Client: Which surface of the target does this binder cover?

Consultant: The target is a DUF6416 domain-containing protein from Streptomyces yangpuensis. The binder, a nanobody, covers a helical face, the strands beside it and a glycine-rich loop. All structures and binding changes here are computed predictions, not measurements.

Client: Here is the target: MRYLNETDPEWDRHDGGAGHDEAPWGTADGDLAHEYLAALRAQGTDNARRVFDHLVEHPGAQVTSAELDERVLGAPAGEVNPHRVSGVVSAMCKPLEGAGRRYPFTWWEQEVGVGARYGVRPSVAAVFLAARIRLDRGAGPS

And the starting nanobody: QVQLQESGGGLVQPGGSLRLSCAASGTLVSDSFLGWYRQAPGKERELVASIDPLGRTKYAESVEGRFTISRDNVKNTLYLQMNSLKPEDTAMYYCRDRFTGSWGQGTQVTVSS

The two are predicted to dock like this:
């Protein structure tokens, strides 16, 4: 698993893809990060939450679709399905509808059709990890 | 497996229009990061237009205002509407599922008088 540091140019590498012109995530976005995490938890399955948690728990890592499908989503050997990972990534995008924001994760295309890689810039991961602590405290015993 | 099949290319006069289609199977166009790319002779393949799962779009500067990417989730098909075509738009056009990296076989667009 390859790790990129905060200033690696790969975080800003893009080929003019949709959503790139939207506002990036920064330290002032803790409340929006909290809302995003809450929205993931409110979905009918845990798959988007589990994938995003994995990415922020490994800040700077480039995680392949195969790793996500097998190790996070529990796909049996020989049953890797790019459509399943694509659908989960689509569900990770959904809470940002209308927010005017880049996705909190970065993704990198692959030429050979093995699937994308995904990662969260270390500074962005820190924003979401702090927001997750707040969210978890709110869900504690009353 | 993801399979992508382009169609709708052809010969057209400058100022004309074409609509390209990309029929998809093995993936849903509604769940995908999709793009149209083109490659002219002697040039590298370039991204022309993209659409994301939220339906947000992005265009190369050279085609903005003339080309429109869209999708039909019922037919599971990606489209590129190309208006006000110019000779420099002459290229092989490819659709791509940018998430899986899958490519179509391409469709030729030729703009000449």
């Amino acid at each position: 698993m390859r790790y990129l540091n905060e200033t690696d140019p790969e975080w800003d590498r893009h080929d003019g893809g949709a959503g790139h012109d939207e506002a990036p995530w920064g330290t002032a976005d803790g409340d929006l990060a909290h809302e995003y995490l809450a929205a993931l938890r409110a979905q009918g399955t845990d798959n988007a939450r589990r994938v995003f948690d994995h990415l922020v728990e490994h800040p700077g890592a480039q995680v392949t679709s195969a790793e996500l499908d097998e190790r996070v989503l529990g796909a049996p050997a020989g049953e890797v399905n790019p459509h399943r990972v694509s659908g989960v990534v689509s569900a990770m995008c959904k809470p940002l509808e209308g927010a005017g924001r880049r996705y909190p994760f970065t993704w990198w295309e692959q030429e050979v059709g093995v699937g994308a890689r995904y990662g969260v810039r270390p500074s962005v991961a820190a924003v979401f990890l702090a927001a997750r602590i707040r969210l978890d405290r709110g869900a504690g015993p009353s | 497996q993801v399979q992508l099949q382009e169609s709708g290319g052809g010969l057209v006069q400058p100022g004309g229009s074409l609509r390209l289609s990309c029929a998809a199977s093995g993936t849903l166009v509604s769940d995908s990061f999709l793009g149209w790319y083109r490659q002219a002779p002697g040039k590298e393949r370039e991204l022309v237009a993209s659409i994301d799962p939220l339906g947000r779009t992005k265009y190369a500067e050279s085609v903005e205002g003339r080309f429109t990417i869209s999708r039909d989730n019922v037919k599971n098909t990606l489209y590129l509407q190309m208006n006000s075509l110019k000779p420099e738009d002459t290229a092989m056009y490819y659709c791509r599922d940018r998430f899986t990296g899958s490519w179509g076989q391409g469709t030729q667009v030729t703009v000449s008088s």

Numbering is sequential along each chain, with no antibody scheme. True or false: changing binder aspartate 52 to methionine and arginine 56 to valine loosens predicted binding.

Consultant: True, it is predicted to bind far less tightly. Both original CDR2 residues touch and hydrogen-bond to target Tyr103, and Arg56 also bonds to the backbone of target Arg101. Hydrophobic replacements cannot supply those bonds, a plausible cause, although the variant has no reliable pose. The start remains the current lead.

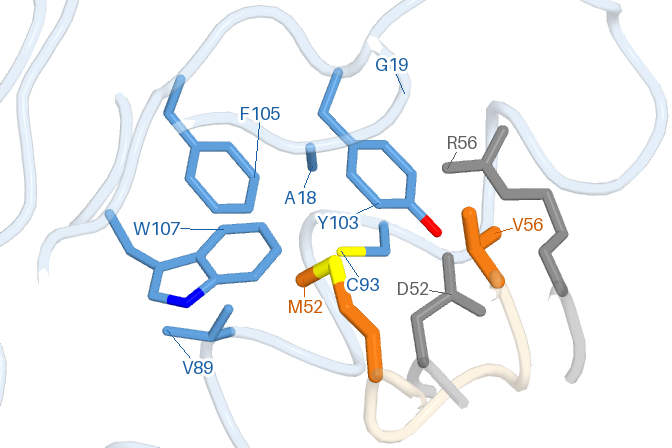
Aspartate 52 to methionine and arginine 56 to valine, with old side chains gray, new ones orange and target residues, including Ala18 and Tyr103, blue. Throughout, dashed lines are the polar contacts of just the one model drawn; some don't hold up in repeat predictions, and the text doesn't count them.

Client: Does phenylalanine 33 to valine, with aspartate 52 to glycine, weaken or strengthen association?

Consultant: It greatly weakens predicted association, so neither is kept. Binder Phe33 rests against target Cys93, Tyr103 and Trp107, while binder Asp52 meets target Ala18 and Tyr103. Shrinking both could undermine that patch, but the new contacts are uncertain and this trial cannot apportion blame.

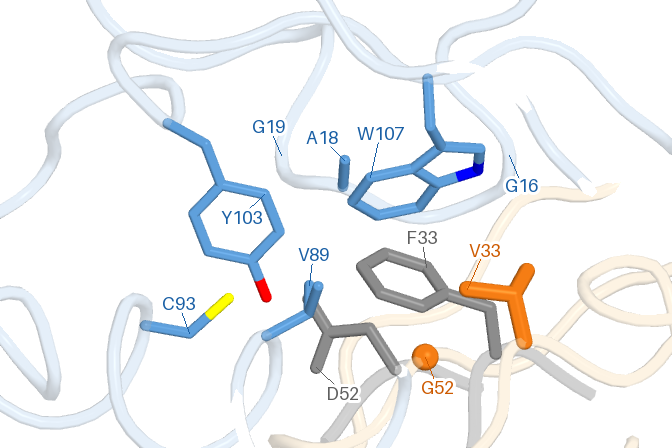
Phenylalanine 33 to valine and aspartate 52 to glycine, with target Ala18, Cys93, Tyr103 and Trp107.

Client: Is complex formation favoured or disfavoured by phenylalanine 99 to tyrosine?

Consultant: Disfavoured in the prediction, so phenylalanine stays. This CDR3 residue lies against target Ser86, Val89 and Tyr118, and its backbone bonds to that of target Ala116. An added hydroxyl may be costly to bury there, though no dependable pose confirms it.

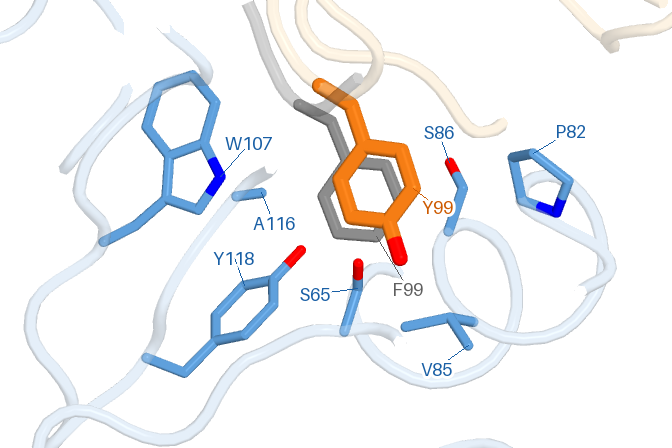
Phenylalanine 99 to tyrosine, with target Ser86, Ala116 and Tyr118.

Client: Is arginine 56 to tryptophan predicted to improve on the current lead?

Consultant: No, it is a large predicted step backward and is dropped. The variant cannot be placed with confidence. Tryptophan offers a packing surface, but probably cannot reproduce arginine's hydrogen bonds to target Arg101 and Tyr103.

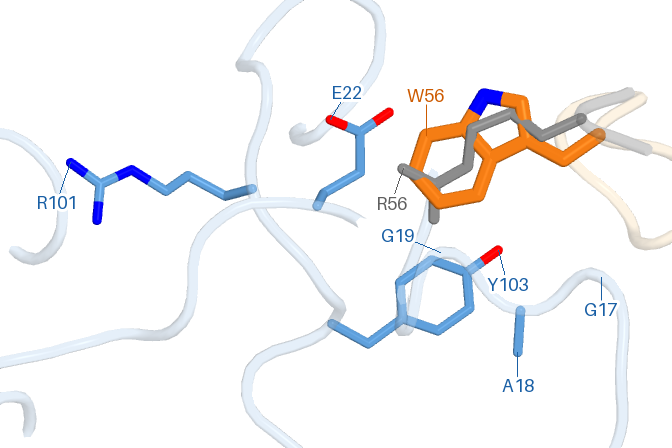
Arginine 56 to tryptophan, with target Gly19, Arg101 and Tyr103.

Client: Tell me plainly whether phenylalanine 33 to tyrosine, with arginine 98 to valine, helps or harms.

Consultant: It helps predicted binding, and the pair becomes the current lead. Binder Tyr33 keeps contact with target Tyr103 and Trp107 and adds a hydrogen bond to the backbone of target Ala18. In CDR3, Val98 still touches target Trp107 but gives up arginine's salt bridge to target Glu109, which also loses its bond to binder Tyr37. Binder Asp31 and Pro53 gain backbone bonds to target Ser90 and Lys94, respectively. The lost bridge appears dispensable, but neither substitution can take sole credit.

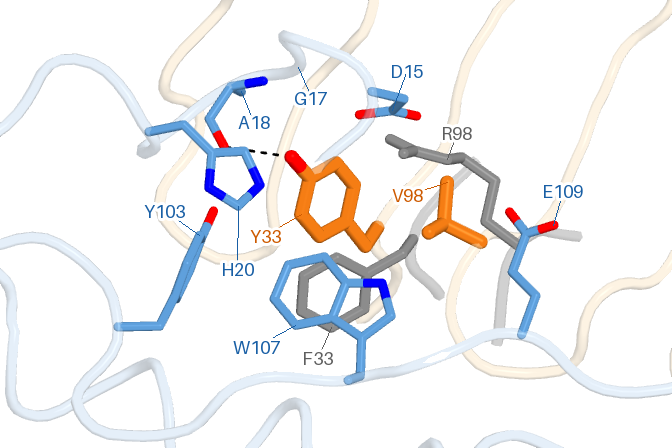
Phenylalanine 33 to tyrosine and arginine 98 to valine, with target Ala18, Trp107 and Glu109.

Client: How does phenylalanine 99 to tryptophan look for binding?

Consultant: Promising: modelled binding improves, and it is carried forward. In the current lead, Phe99 touches target Ser86, Val89, Cys93, Phe105 and Trp107. Tryptophan exchanges Cys93 for target Tyr118 and restores the backbone bond to target Ala116. Its larger ring system probably fills the space between helix and strands better, without tyrosine's protruding hydroxyl.

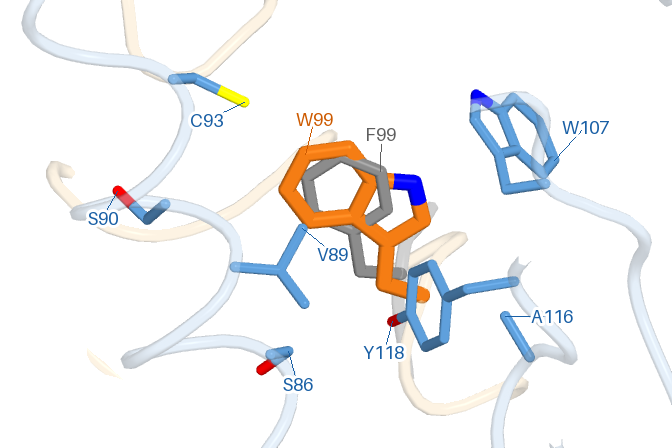
Phenylalanine 99 to tryptophan, with target Val89, Trp107, Ala116 and Tyr118.

Client: True or false: serine 30 to isoleucine, with tyrosine 33 to valine, gives looser binding than the current lead.

Consultant: False; predicted binding is tighter, and both are kept. Binder Ser30 only grazes the helix, whereas Ile30 makes a backbone hydrogen bond to target Ser90. Binder Val33 loses tyrosine's bond to target Ala18 and settles against target Gly16 and Trp107. Binder Asp31 regains its bond to target Ser86, while binder Lys58 loses its salt bridge to target Asp21. Position 33 evidently need not be aromatic, which casts suspicion on glycine 52 in the earlier valine trial, though the surrounding sequence differs.

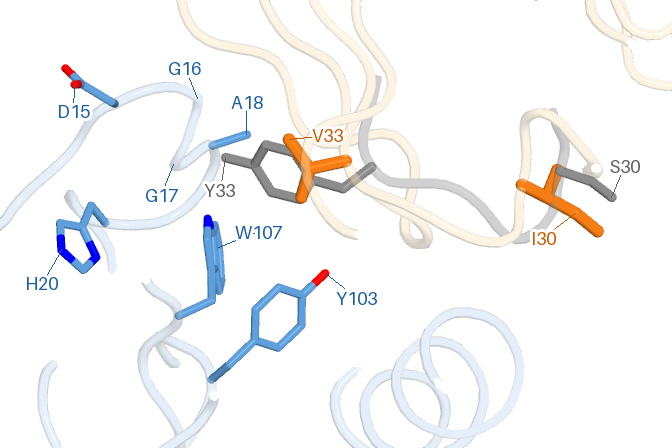
Serine 30 to isoleucine and tyrosine 33 to valine, with target Gly16, Ala18 and Trp107.

Client: Does proline 53 to leucine weaken or strengthen association?

Consultant: It sharply weakens computed association, so proline stays. Binder Pro53 sits against target Ser90 and Cys93 on the helix. Leucine yields no trustworthy pose; it may crowd the helix or relax a CDR2 turn that proline holds in shape.

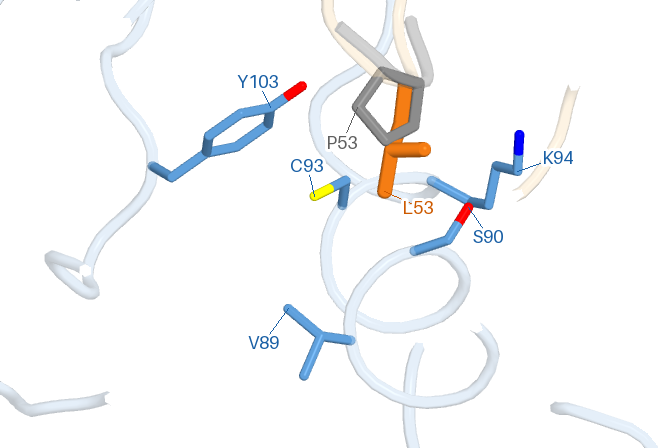
Proline 53 to leucine, overlaid on the earlier design's pose, with target Ser90, Cys93 and Lys94.

Client: Is complex formation favoured by aspartate 52 to tryptophan with lysine 58 to leucine?

Consultant: It is predicted to be strongly disfavoured, and the current lead stands. Binder Asp52 bonds to target Tyr103, and binder Lys58 to the backbone of target His14; both touch target Ala18. The new arrangement is unresolved, but lost polar bonds and added bulk could each contribute.

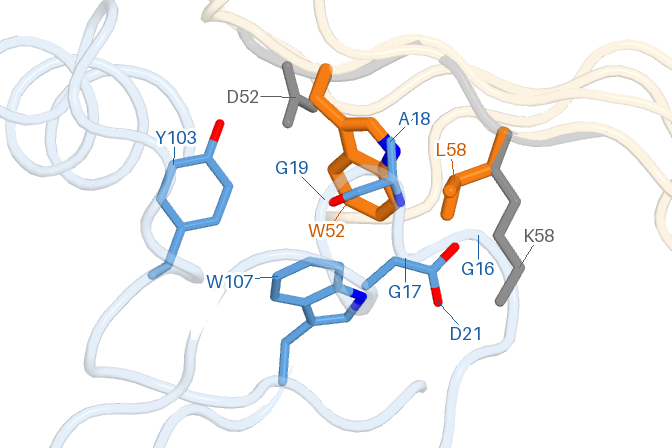
Aspartate 52 to tryptophan and lysine 58 to leucine, overlaid on the earlier design's pose, with target Ala18, Asp21 and Tyr103.

Client: Would aspartate 31 to methionine, with proline 53 to phenylalanine, be an improvement?

Consultant: No, a large predicted step backward, so both are discarded. The original residues meet the target helix, Asp31 at its Ser86 and Gly87, Pro53 at its Ser90 and Cys93. Larger side chains may not fit so close, though no convincing pose emerges to show it.

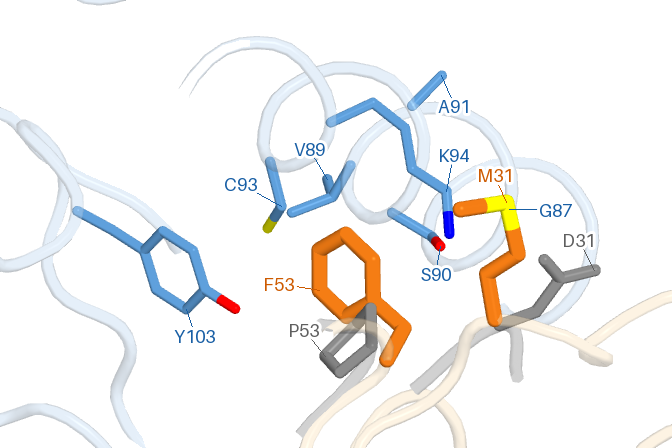
Aspartate 31 to methionine and proline 53 to phenylalanine, overlaid on the earlier design's pose, with target Gly87, Ser90 and Cys93.

Client: Does glycine 26 to alanine, with isoleucine 30 to tryptophan, help or harm?

Consultant: It harms predicted binding, and neither is kept. Binder Gly26 brushes target His83, while Ala26 has no consistent contact. Binder Trp30 only skims target Ser90, without the backbone bond. Target His83 also loses its hydrogen bond and packing with binder Thr27, meeting binder Leu28 instead. This suggests an unhelpful shift of CDR1.

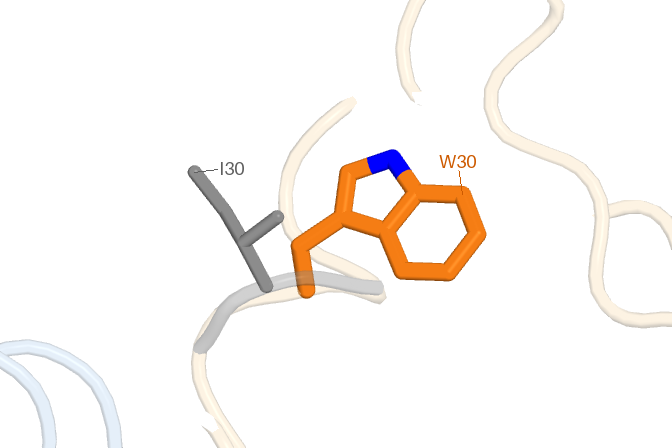
Isoleucine 30 to tryptophan, with no target residue near enough to draw.

Client: How does leucine 28 to aspartate, with threonine 57 to arginine, look?

Consultant: Unremarkable, with predicted binding about unchanged, so the current lead stays. Binder position 28 grazes target His83 either way, and binder Arg57 loses threonine's faint touch on target Ala18. The new charges probably lie too far out to matter.

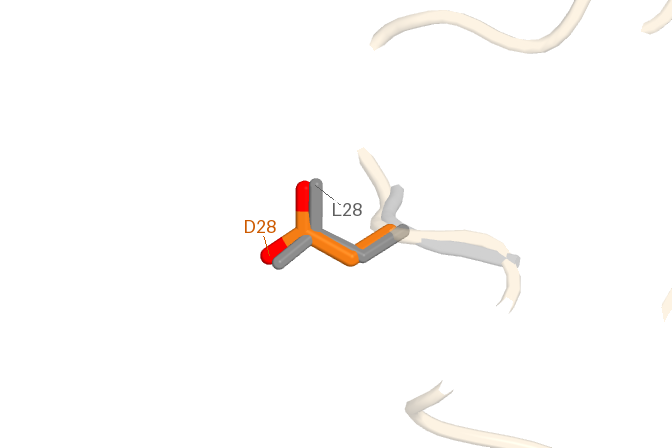
Leucine 28 to aspartate, with no target residue near enough to draw.

Client: True or false: leucine 54 to proline, with tryptophan 99 to leucine, loosens binding.

Consultant: True, expected binding is far looser, and the pair is rejected. Binder Pro54 keeps target Cys93, Lys94 and Glu97 but loses Leu96 and Tyr103. Binder Leu99 holds only target Phe105 and Trp107, losing the helix, Tyr118 and the Ala116 bond. A new salt bridge from binder Asp31 to target Lys94 apparently cannot offset thinner packing in both patches.

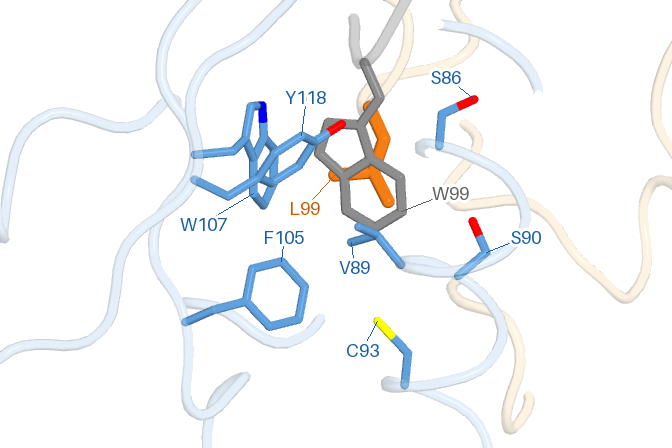
Tryptophan 99 to leucine, with target Val89, Phe105, Trp107 and Tyr118.

Client: Does glycine 26 to asparagine weaken or strengthen association?

Consultant: Neither, to any real extent in the prediction, so glycine stays. Both residues merely brush target His83, consistent with a position on the rim.

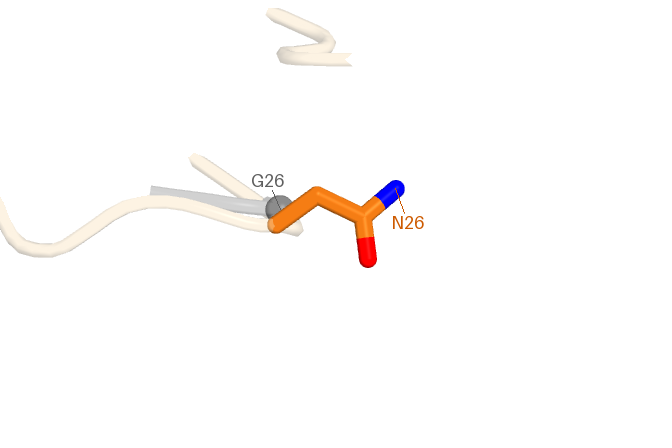
Glycine 26 to asparagine, with no target residue near enough to draw.

Client: Is complex formation favoured or disfavoured by aspartate 31 to glycine?

Consultant: Strongly disfavoured, as modelled, so aspartate stays. Glycine retains the backbone bond to target Ser86 but loses contact with target Gly87. Binder Thr27, Leu47 and Lys58 also lose packing on target His83, Gly16 and Ala18, respectively. A more flexible CDR1 might loosen the fit, though the contacts do not fully explain so large a drop.

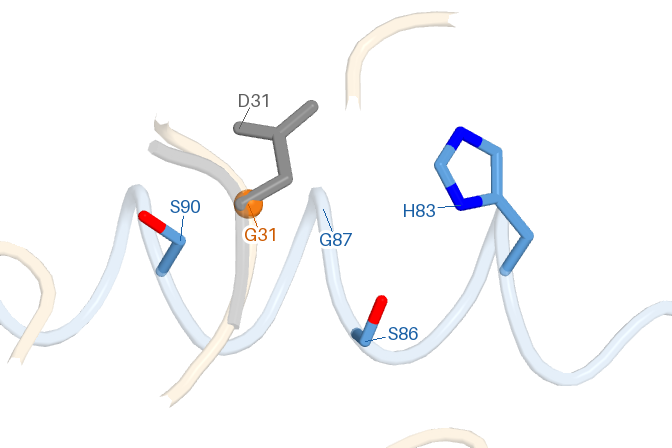
Aspartate 31 to glycine, with target His83, Ser86, Gly87 and Ser90.

Client: Which design is best overall?

Consultant: The one carrying Ile30, Val33, Val98 and Trp99, predicted to bind far better than the start, with a confidently modelled interface: QVQLQESGGGLVQPGGSLRLSCAASGTLVIDSVLGWYRQAPGKERELVASIDPLGRTKYAESVEGRFTISRDNVKNTLYLQMNSLKPEDTAMYYCRDVWTGSWGQGTQVTVSS

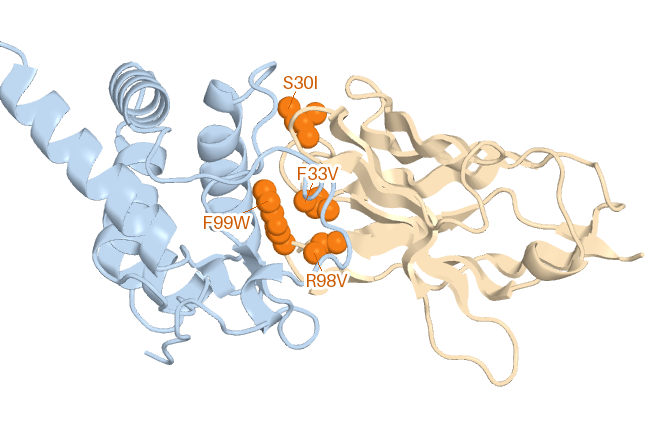
The whole final complex, target pale blue and binder pale orange, with side chains that differ from the start as orange spheres.

Client: What does this target want from a binder?

Consultant: The predictions favour tryptophan at binder position 99, spanning the target's helix and aromatic strand residues; it is the only gain traced to a single substitution. In CDR2 they favour polar Asp52 and Arg56 bonding to target Tyr103, compact Pro53 and hydrophobic Leu54 against the helix, and Lys58 reaching the glycine-rich loop. The evidence for positions 52, 54 and 58 comes only from paired changes. In CDR1 they favour Asp31, with Thr27 meeting target His83. Branched hydrophobic residues suit binder positions 30, 33 and 98, though each arrives with a partner.

They argue against glycine at binder position 31, bulk at 53, tryptophan at 56, tyrosine at 99, and stripping CDR2 of its polar contacts. The changes tried at peripheral positions 26, 28 and 57 bring no predicted gain.